Researcher: The binder covers a largely hydrophobic surface of a universal stress protein from Enterobacterales, formed by its last strand and a neighbouring helix.

The target is MYKTILVPIDLSEDNMSRLVIPHVEHFAKQEDAHIHFLAVLPPLSSFYGMGSLPVGHYPSETDRLRHAEAGLRQVAASFNLPDDRVDCHVAIGAPRDRILEQAQSIAADLIIVASHRPDITTYLLGSTAASVVRHATSAVLVIR

The starting binder is SPTKVVLIIDEKGNEYKVTLYKDGKAILTVRKVKDGKVKYYTKEMDADTDDVVDVLQLFMKLFN

Predicted starting complex, target first:
Amino acid sequence: MYKTILVPIDLSEDNMSRLVIPHVEHFAKQEDAHIHFLAVLPPLSSFYGMGSLPVGHYPSETDRLRHAEAGLRQVAASFNLPDDRVDCHVAIGAPRDRILEQAQSIAADLIIVASHRPDITTYLLGSTAASVVRHATSAVLVIR
Amino acid sequence: SPTKVVLIIDEKGNEYKVTLYKDGKAILTVRKVKDGKVKYYTKEMDADTDDVVDVLQLFMKLFN
């Protein structure tokens, strides 16, 4: 029975985020679980290369976090969940690291991740899902 | 008690559970929907590795 569930959401991949909806709703309704959504943003340095734009043309970290939090709340609202069973979290960094850190911080007993669908002859996981599966101390549910 | 539990649900609704234990035993449990009926399968192996992703891939090759 899982009571504290981390659900990482990739805001750039709307259709993959929707794959987890029925499973998250099941745990919230049937097991009275508390659901924690997490969006992880890449650092700005991963996009811009050295000196591509003048200082001041990069969005502020605070603005990026605020926009992501609003987007994550909008995604969370598409889940049919009680408001008192949901928390939303936003972080900047590598998804694998931030997911594992957040799972430890909230004492998650389950992490639910969506994974890119491999071709039908293989059962490969995306790199983030594989890293979470390998390194999480909790159970992991992978939705394909 | 298990050291690792991974569940996978595929696009067809089949459920795959891999459980890894401290003594190196690994168990695959499958719940498969076929022709409107549910079937359960179980497979065991002695895992040579503690990498649950490798164990999962090995089970999936055997189960196909």
């Amino acid at each position: 029975m899982y009571k504290t569930i981390l659900v990482p959401i990739d805001l750039s991949e709307d259709n993959m985020s929707r794959l987890v909806i029925p499973h998250v709703e099941h745990f919230a309704k049937q097991e009275d679980a508390h659901i924690h959504f997490l969006a992880v943003l890449p650092p700005l340095s991963s996009f811009y290369g050295m000196g591509s734009l003048p200082v001041g043309h990069y969005p502020s970290e605070t603005d990026r976090l605020r926009h992501a939090e609003a987007g994550l709340r909008q995604v969370a609202a598409s889940f049919n969940l009680p408001d008192d069973r949901v928390d939303c979290h936003v972080a900047i960094g590598a998804p694998r690291d931030r997911i594992l850190e957040q799972a430890q911080s909230i004492a998650a007993d389950l992490i639910i991740v969506a994974s890119h669908r491999p071709d039908i002859t293989t059962y490969l996981l995306g790199s983030t899902a594989a890293s979470v599966v390998r390194h999480a101390t909790s159970a992991v549910l992978v939705i394909r | 008690s298990p050291t690792k539990v991974v569940l996978i649900i595929d696009e067809k609704g089949n459920e795959y559970k891999v459980t890894l234990y401290k003594d190196g035993k690994a168990i695959l449990t499958v719940r498969k929907v076929k022709d409107g009926k549910v079937k359960y399968y179980t497979k065991e192996m002695d895992a040579d590795t503690d990498d649950v992703v490798d164990v999962l891939q090995l089970f999936m090759k055997l189960f196909n």

How do they meet?

Modeller: The binder's first strand pairs with target V140 to R144, and its helix lies against target A130, V133 and R134. All structures and binding effects here come from computation, not measurement. Mutated residues are always the binder's, and the partners they touch are the target's.

Researcher: Q57, in the helix, grazes Y123. What does Q57E do?

Modeller: Predicted binding is essentially unchanged, so the start remains the incumbent, the best design so far and the base for each variant. Glutamate also just brushes Y123, apparently gaining nothing from its charge.

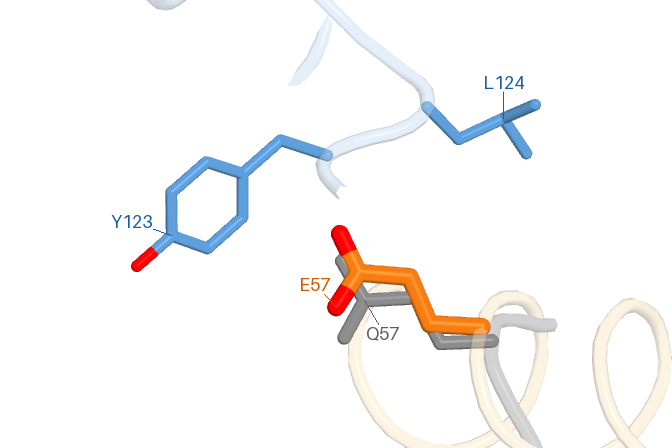
Q57E beside target Y123 and L124, with the old side chain gray, the new one orange and target residues blue. Only one of the repeated predictions is pictured each time, with dashes for its possible hydrogen bonds; a bond that most other predictions lack is treated as absent in the text.

Researcher: I9 touches H23, L141 and I143 and makes backbone bonds to V142 and R144. What about I9T with Q57A?

Modeller: The modelled interaction gets weaker. T9 keeps the backbone bonds but loses the packing, and A57 has no stable partner. Smaller, polar threonine probably covers that patch poorly, though its effect isn't isolated.

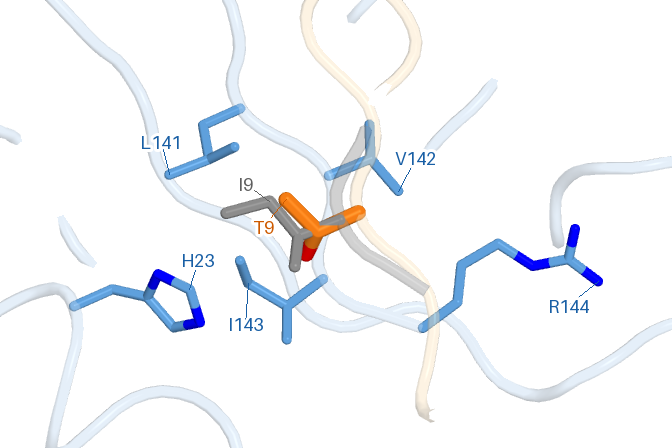
I9T with target H23 and L141 to R144.

Researcher: K4 hydrogen-bonds to the backbone of V133, R134 and A136, while I8 rests against V142 and R144. How does K4M with I8E fare?

Modeller: Predicted binding is greatly reduced, and no reliable pose emerges. Methionine cannot donate lysine's hydrogen bonds, and glutamate brings charge beside a hydrophobic residue. Either could be responsible.

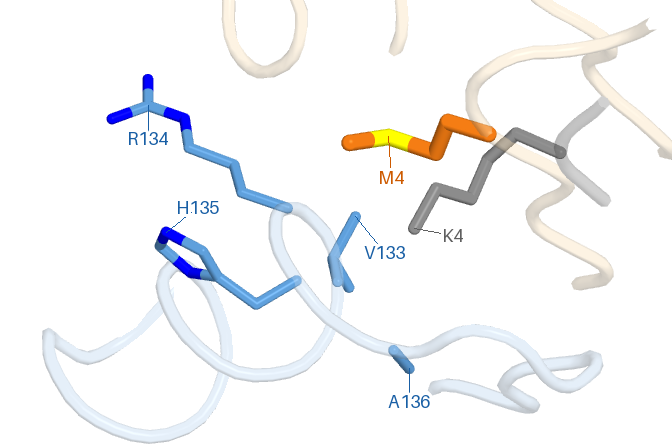
K4M with target V133 to A136.

Researcher: Strand residue D10 skims R144, and helix residue V52 meets V133. And D10W with V52Q?

Modeller: The pair is predicted to be harmful. The pose shifts: W10 lies against H23 and I143 and pairs with the V142 and R144 backbone, while Q52 bonds to the V133 backbone. Binder K4 loses its hydrogen bonds, which may outweigh the gains.

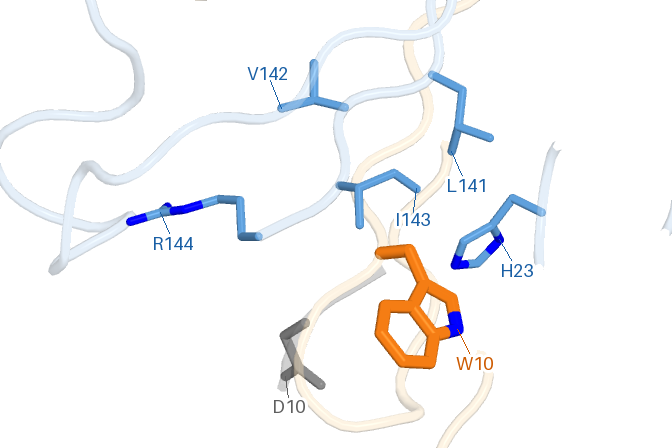
D10W with target H23 and L141 to R144, the old binder overlaid on the new pose.

Researcher: What of K4I with I9Q, changing the lysine that bonds to the target helix's end and the isoleucine over L141 and I143?

Modeller: The modelled interaction gets much weaker, with no dependable placement. Isoleucine cannot make those side-chain bonds, and glutamine probably suits the hydrophobic patch badly, but their shares can't be separated.

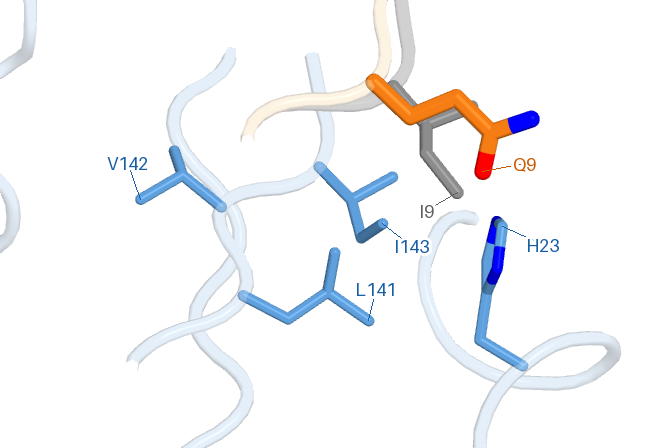
I9Q with target H23 and L141 to I143.

Researcher: V18, in the second strand, has no lasting target contact. Suppose V18L accompanies Q57E, at the edge of Y123?

Modeller: Predicted binding is improved, and this variant becomes the incumbent. E57 now leans on L124 and hydrogen-bonds to the L125 backbone. L18 has no stable target partner, yet Q57E alone was neutral, so leucine may act indirectly, perhaps by adjusting how the helix sits.

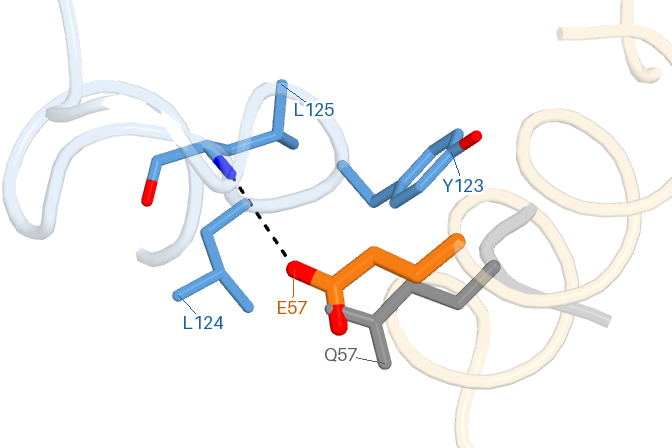
Q57E with target Y123, L124 and L125.

Researcher: L7 touches L141 and pairs with V140 and V142. What about L7Y with E57L, replacing that glutamate against L124 and L125?

Modeller: Together they are predicted to be harmless, but the incumbent stays. Y7 keeps the old contacts and adds packing and a hydrogen bond with Y2, while L57 only grazes L124. A gain and a loss may cancel.

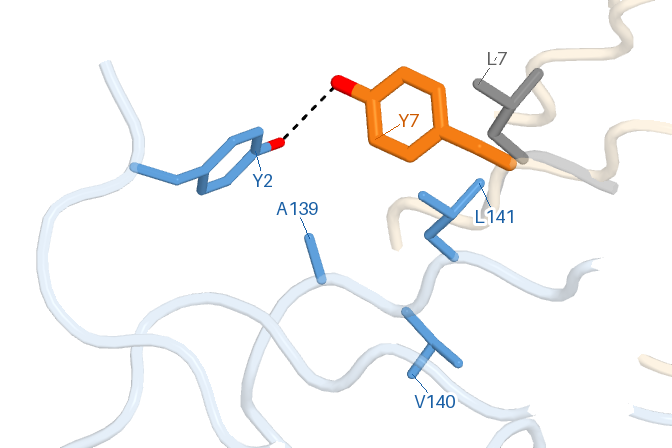
L7Y with target Y2 and A139 to L141.

Researcher: V53, in the helix, nestles against A130, V133 and R134. What happens with V53E?

Modeller: Predicted binding is reduced. E53 keeps A130 and forms a salt bridge with R134, but loses V133. The charge pair apparently doesn't repay the lost nonpolar fit.

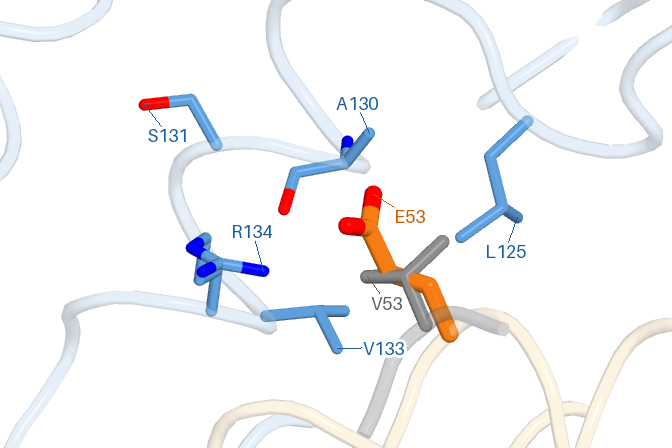
V53E with target A130, V133 and R134.

Researcher: In the incumbent, I9 covers L141 and I143, and V52 meets V133 and R134. How about I9Q with V52Q?

Modeller: This is predicted to be very harmful, leaving no trustworthy pose. Making both hydrophobic contacts polar plausibly loosens strand and helix together, though neither mutation is seen alone.

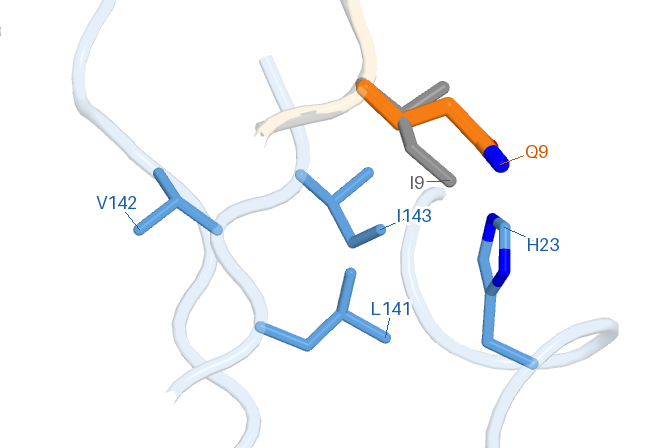
I9Q beside target H23, L141 and I143.

Researcher: D23 sits in a loop without a regular target partner. What does D23N do?

Modeller: The modelled interaction gets stronger, and D23N joins the incumbent. N23 has no stable partner either, although binder M60 now settles against target Y123. The contacts don't explain how removing this charge helps.

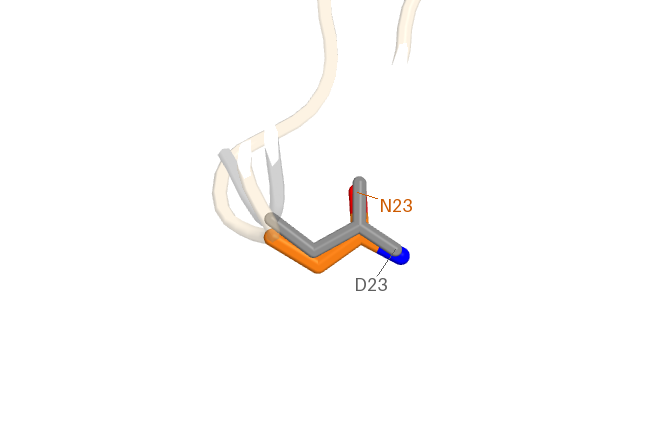
D23N, with no target residue near enough to draw.

Researcher: And V53R, at the valine facing A130, V133 and R134?

Modeller: It is predicted to be harmful. R53 retains A130 but loses V133 and puts positive charge near R134, although binder D50 gains a salt bridge there. Since both charges do poorly, losing valine's fit is the likely common cause.

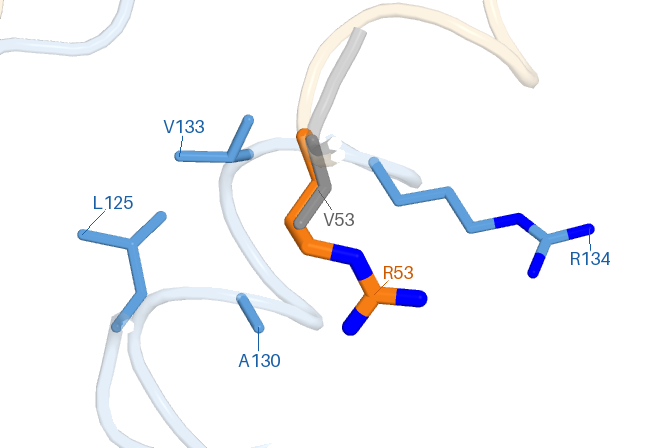
V53R with target L125, A130, V133 and R134.

Researcher: Along the helix, M60 touches Y123 and L125, and K61 touches Y123. What about M60W with K61D?

Modeller: Predicted binding is reduced. W60 meets L124 and R144 instead, D61 loses contact, and binder I8 and E57 let go of L125. The pair seems to disturb the hold on this target loop.

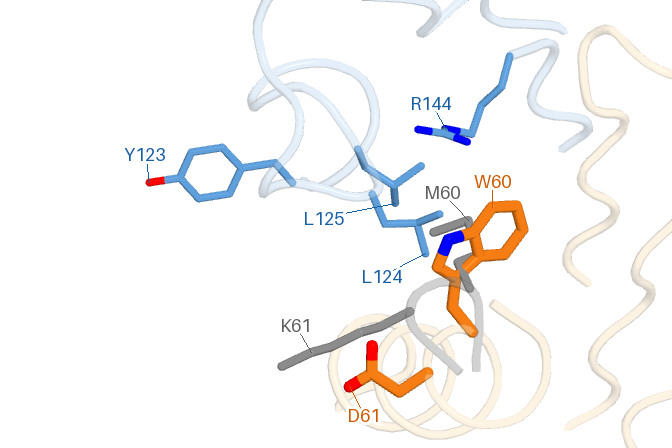
M60W and K61D with target Y123 to L125 and R144.

Researcher: V53M keeps the side chain against A130, V133 and R134 nonpolar. How does it compare?

Modeller: The modelled interaction gets weaker. M53 keeps those partners and reaches L125, but binder I8 and E57 lose their L125 contacts, despite gains elsewhere. All three replacements are longer than valine, suggesting that size matters here too.

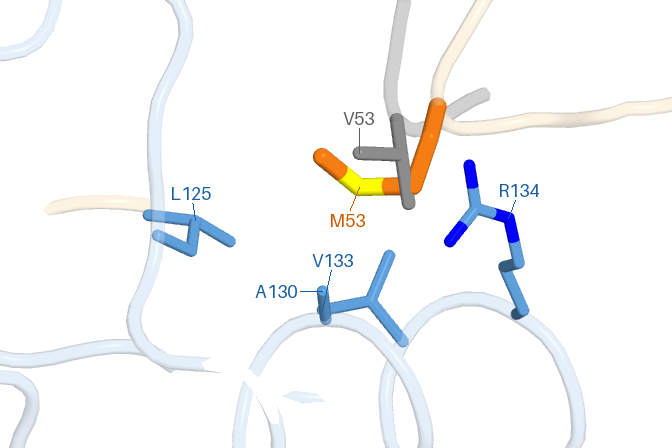
V53M with target L125, A130, V133 and R134.

Researcher: V5 pairs its backbone with V140. What does V5Y bring?

Modeller: Predicted binding is reduced. Y5 preserves the pairing and adds contact with A139, so the contacts leave the decline unexplained.

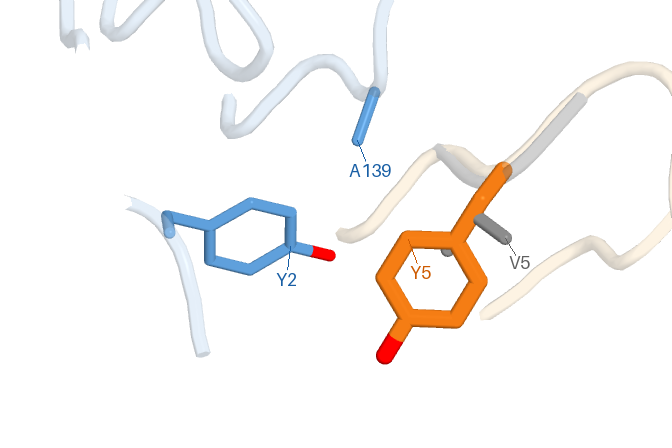
V5Y with target Y2 and A139.

Researcher: E11, in the loop after that strand, makes a backbone bond with R144. And E11K?

Modeller: Predicted binding is about unchanged, and the incumbent stays. K11 keeps the bond and also lies along R144. A backbone contact probably cares little about side-chain charge.

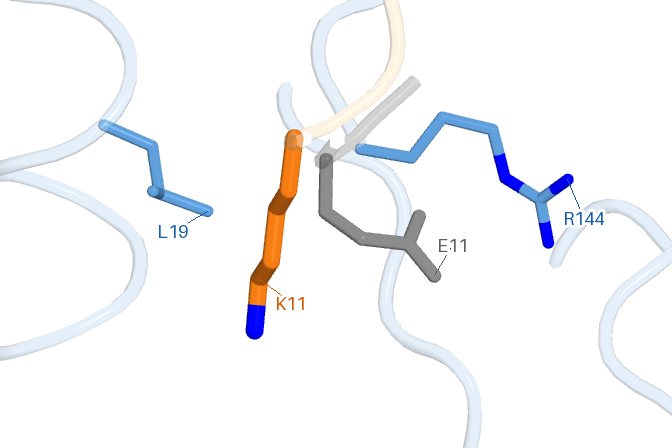
E11K with target L19 and R144.

Researcher: I8 sits among L125, V142 and R144. What follows from I8T?

Modeller: The modelled interaction gets far weaker. The binder takes a different pose, with a backbone bond from T8 to V90. Threonine also suits strands, so the missing ingredient is probably isoleucine's hydrophobic bulk.

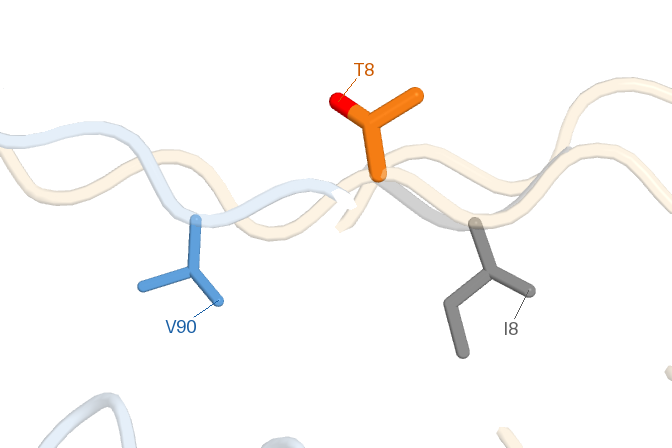
I8T with target V90, the old binder overlaid on the new pose.

Researcher: V6, on the same face of the strand, contacts V133. What about V6E?

Modeller: Predicted binding is sharply reduced, and no convincing pose remains. Burying a carboxylate against V133 would likely cost it its surrounding water without compensation.

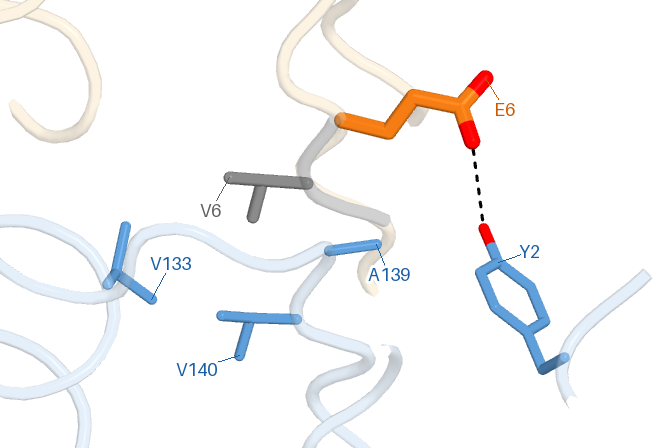
V6E with target Y2, V133, A139 and V140.

Researcher: Which design is best overall?

Modeller: The incumbent carrying V18L, D23N and Q57E, whose predicted binding is greatly improved over the start.

Its sequence is SPTKVVLIIDEKGNEYKLTLYKNGKAILTVRKVKDGKVKYYTKEMDADTDDVVDVLELFMKLFN

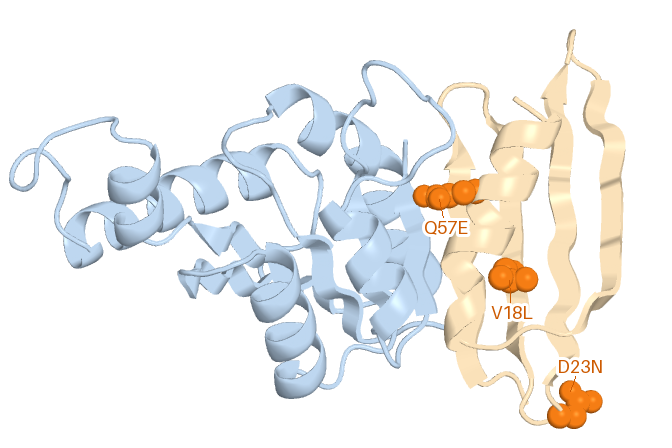
The final complex, target pale blue and binder pale orange, with side chains that differ from the start as orange spheres.

Researcher: So what does this target want from a binder?

Modeller: The predictions favor a strand paired with target V140 to R144 and carrying hydrophobic side chains: binder V6 against V133, I8 against L125 and V142, and I9 over L141 and I143. Single mutations support V6 and I8. The evidence for I9, for nonpolar V52 and for K4 as a hydrogen-bond donor comes only from paired changes.

On the binder's helix, they favor compact, nonpolar V53 against the target helix, with E57, M60, K61 and N64 holding the target loop from T122 to L125. Binder L18 and N23 appear worth keeping despite lacking stable target contacts. They disfavor polar or charged replacements at the hydrophobic positions, longer side chains at 53 and tyrosine at 5, even where these add a contact or a salt bridge.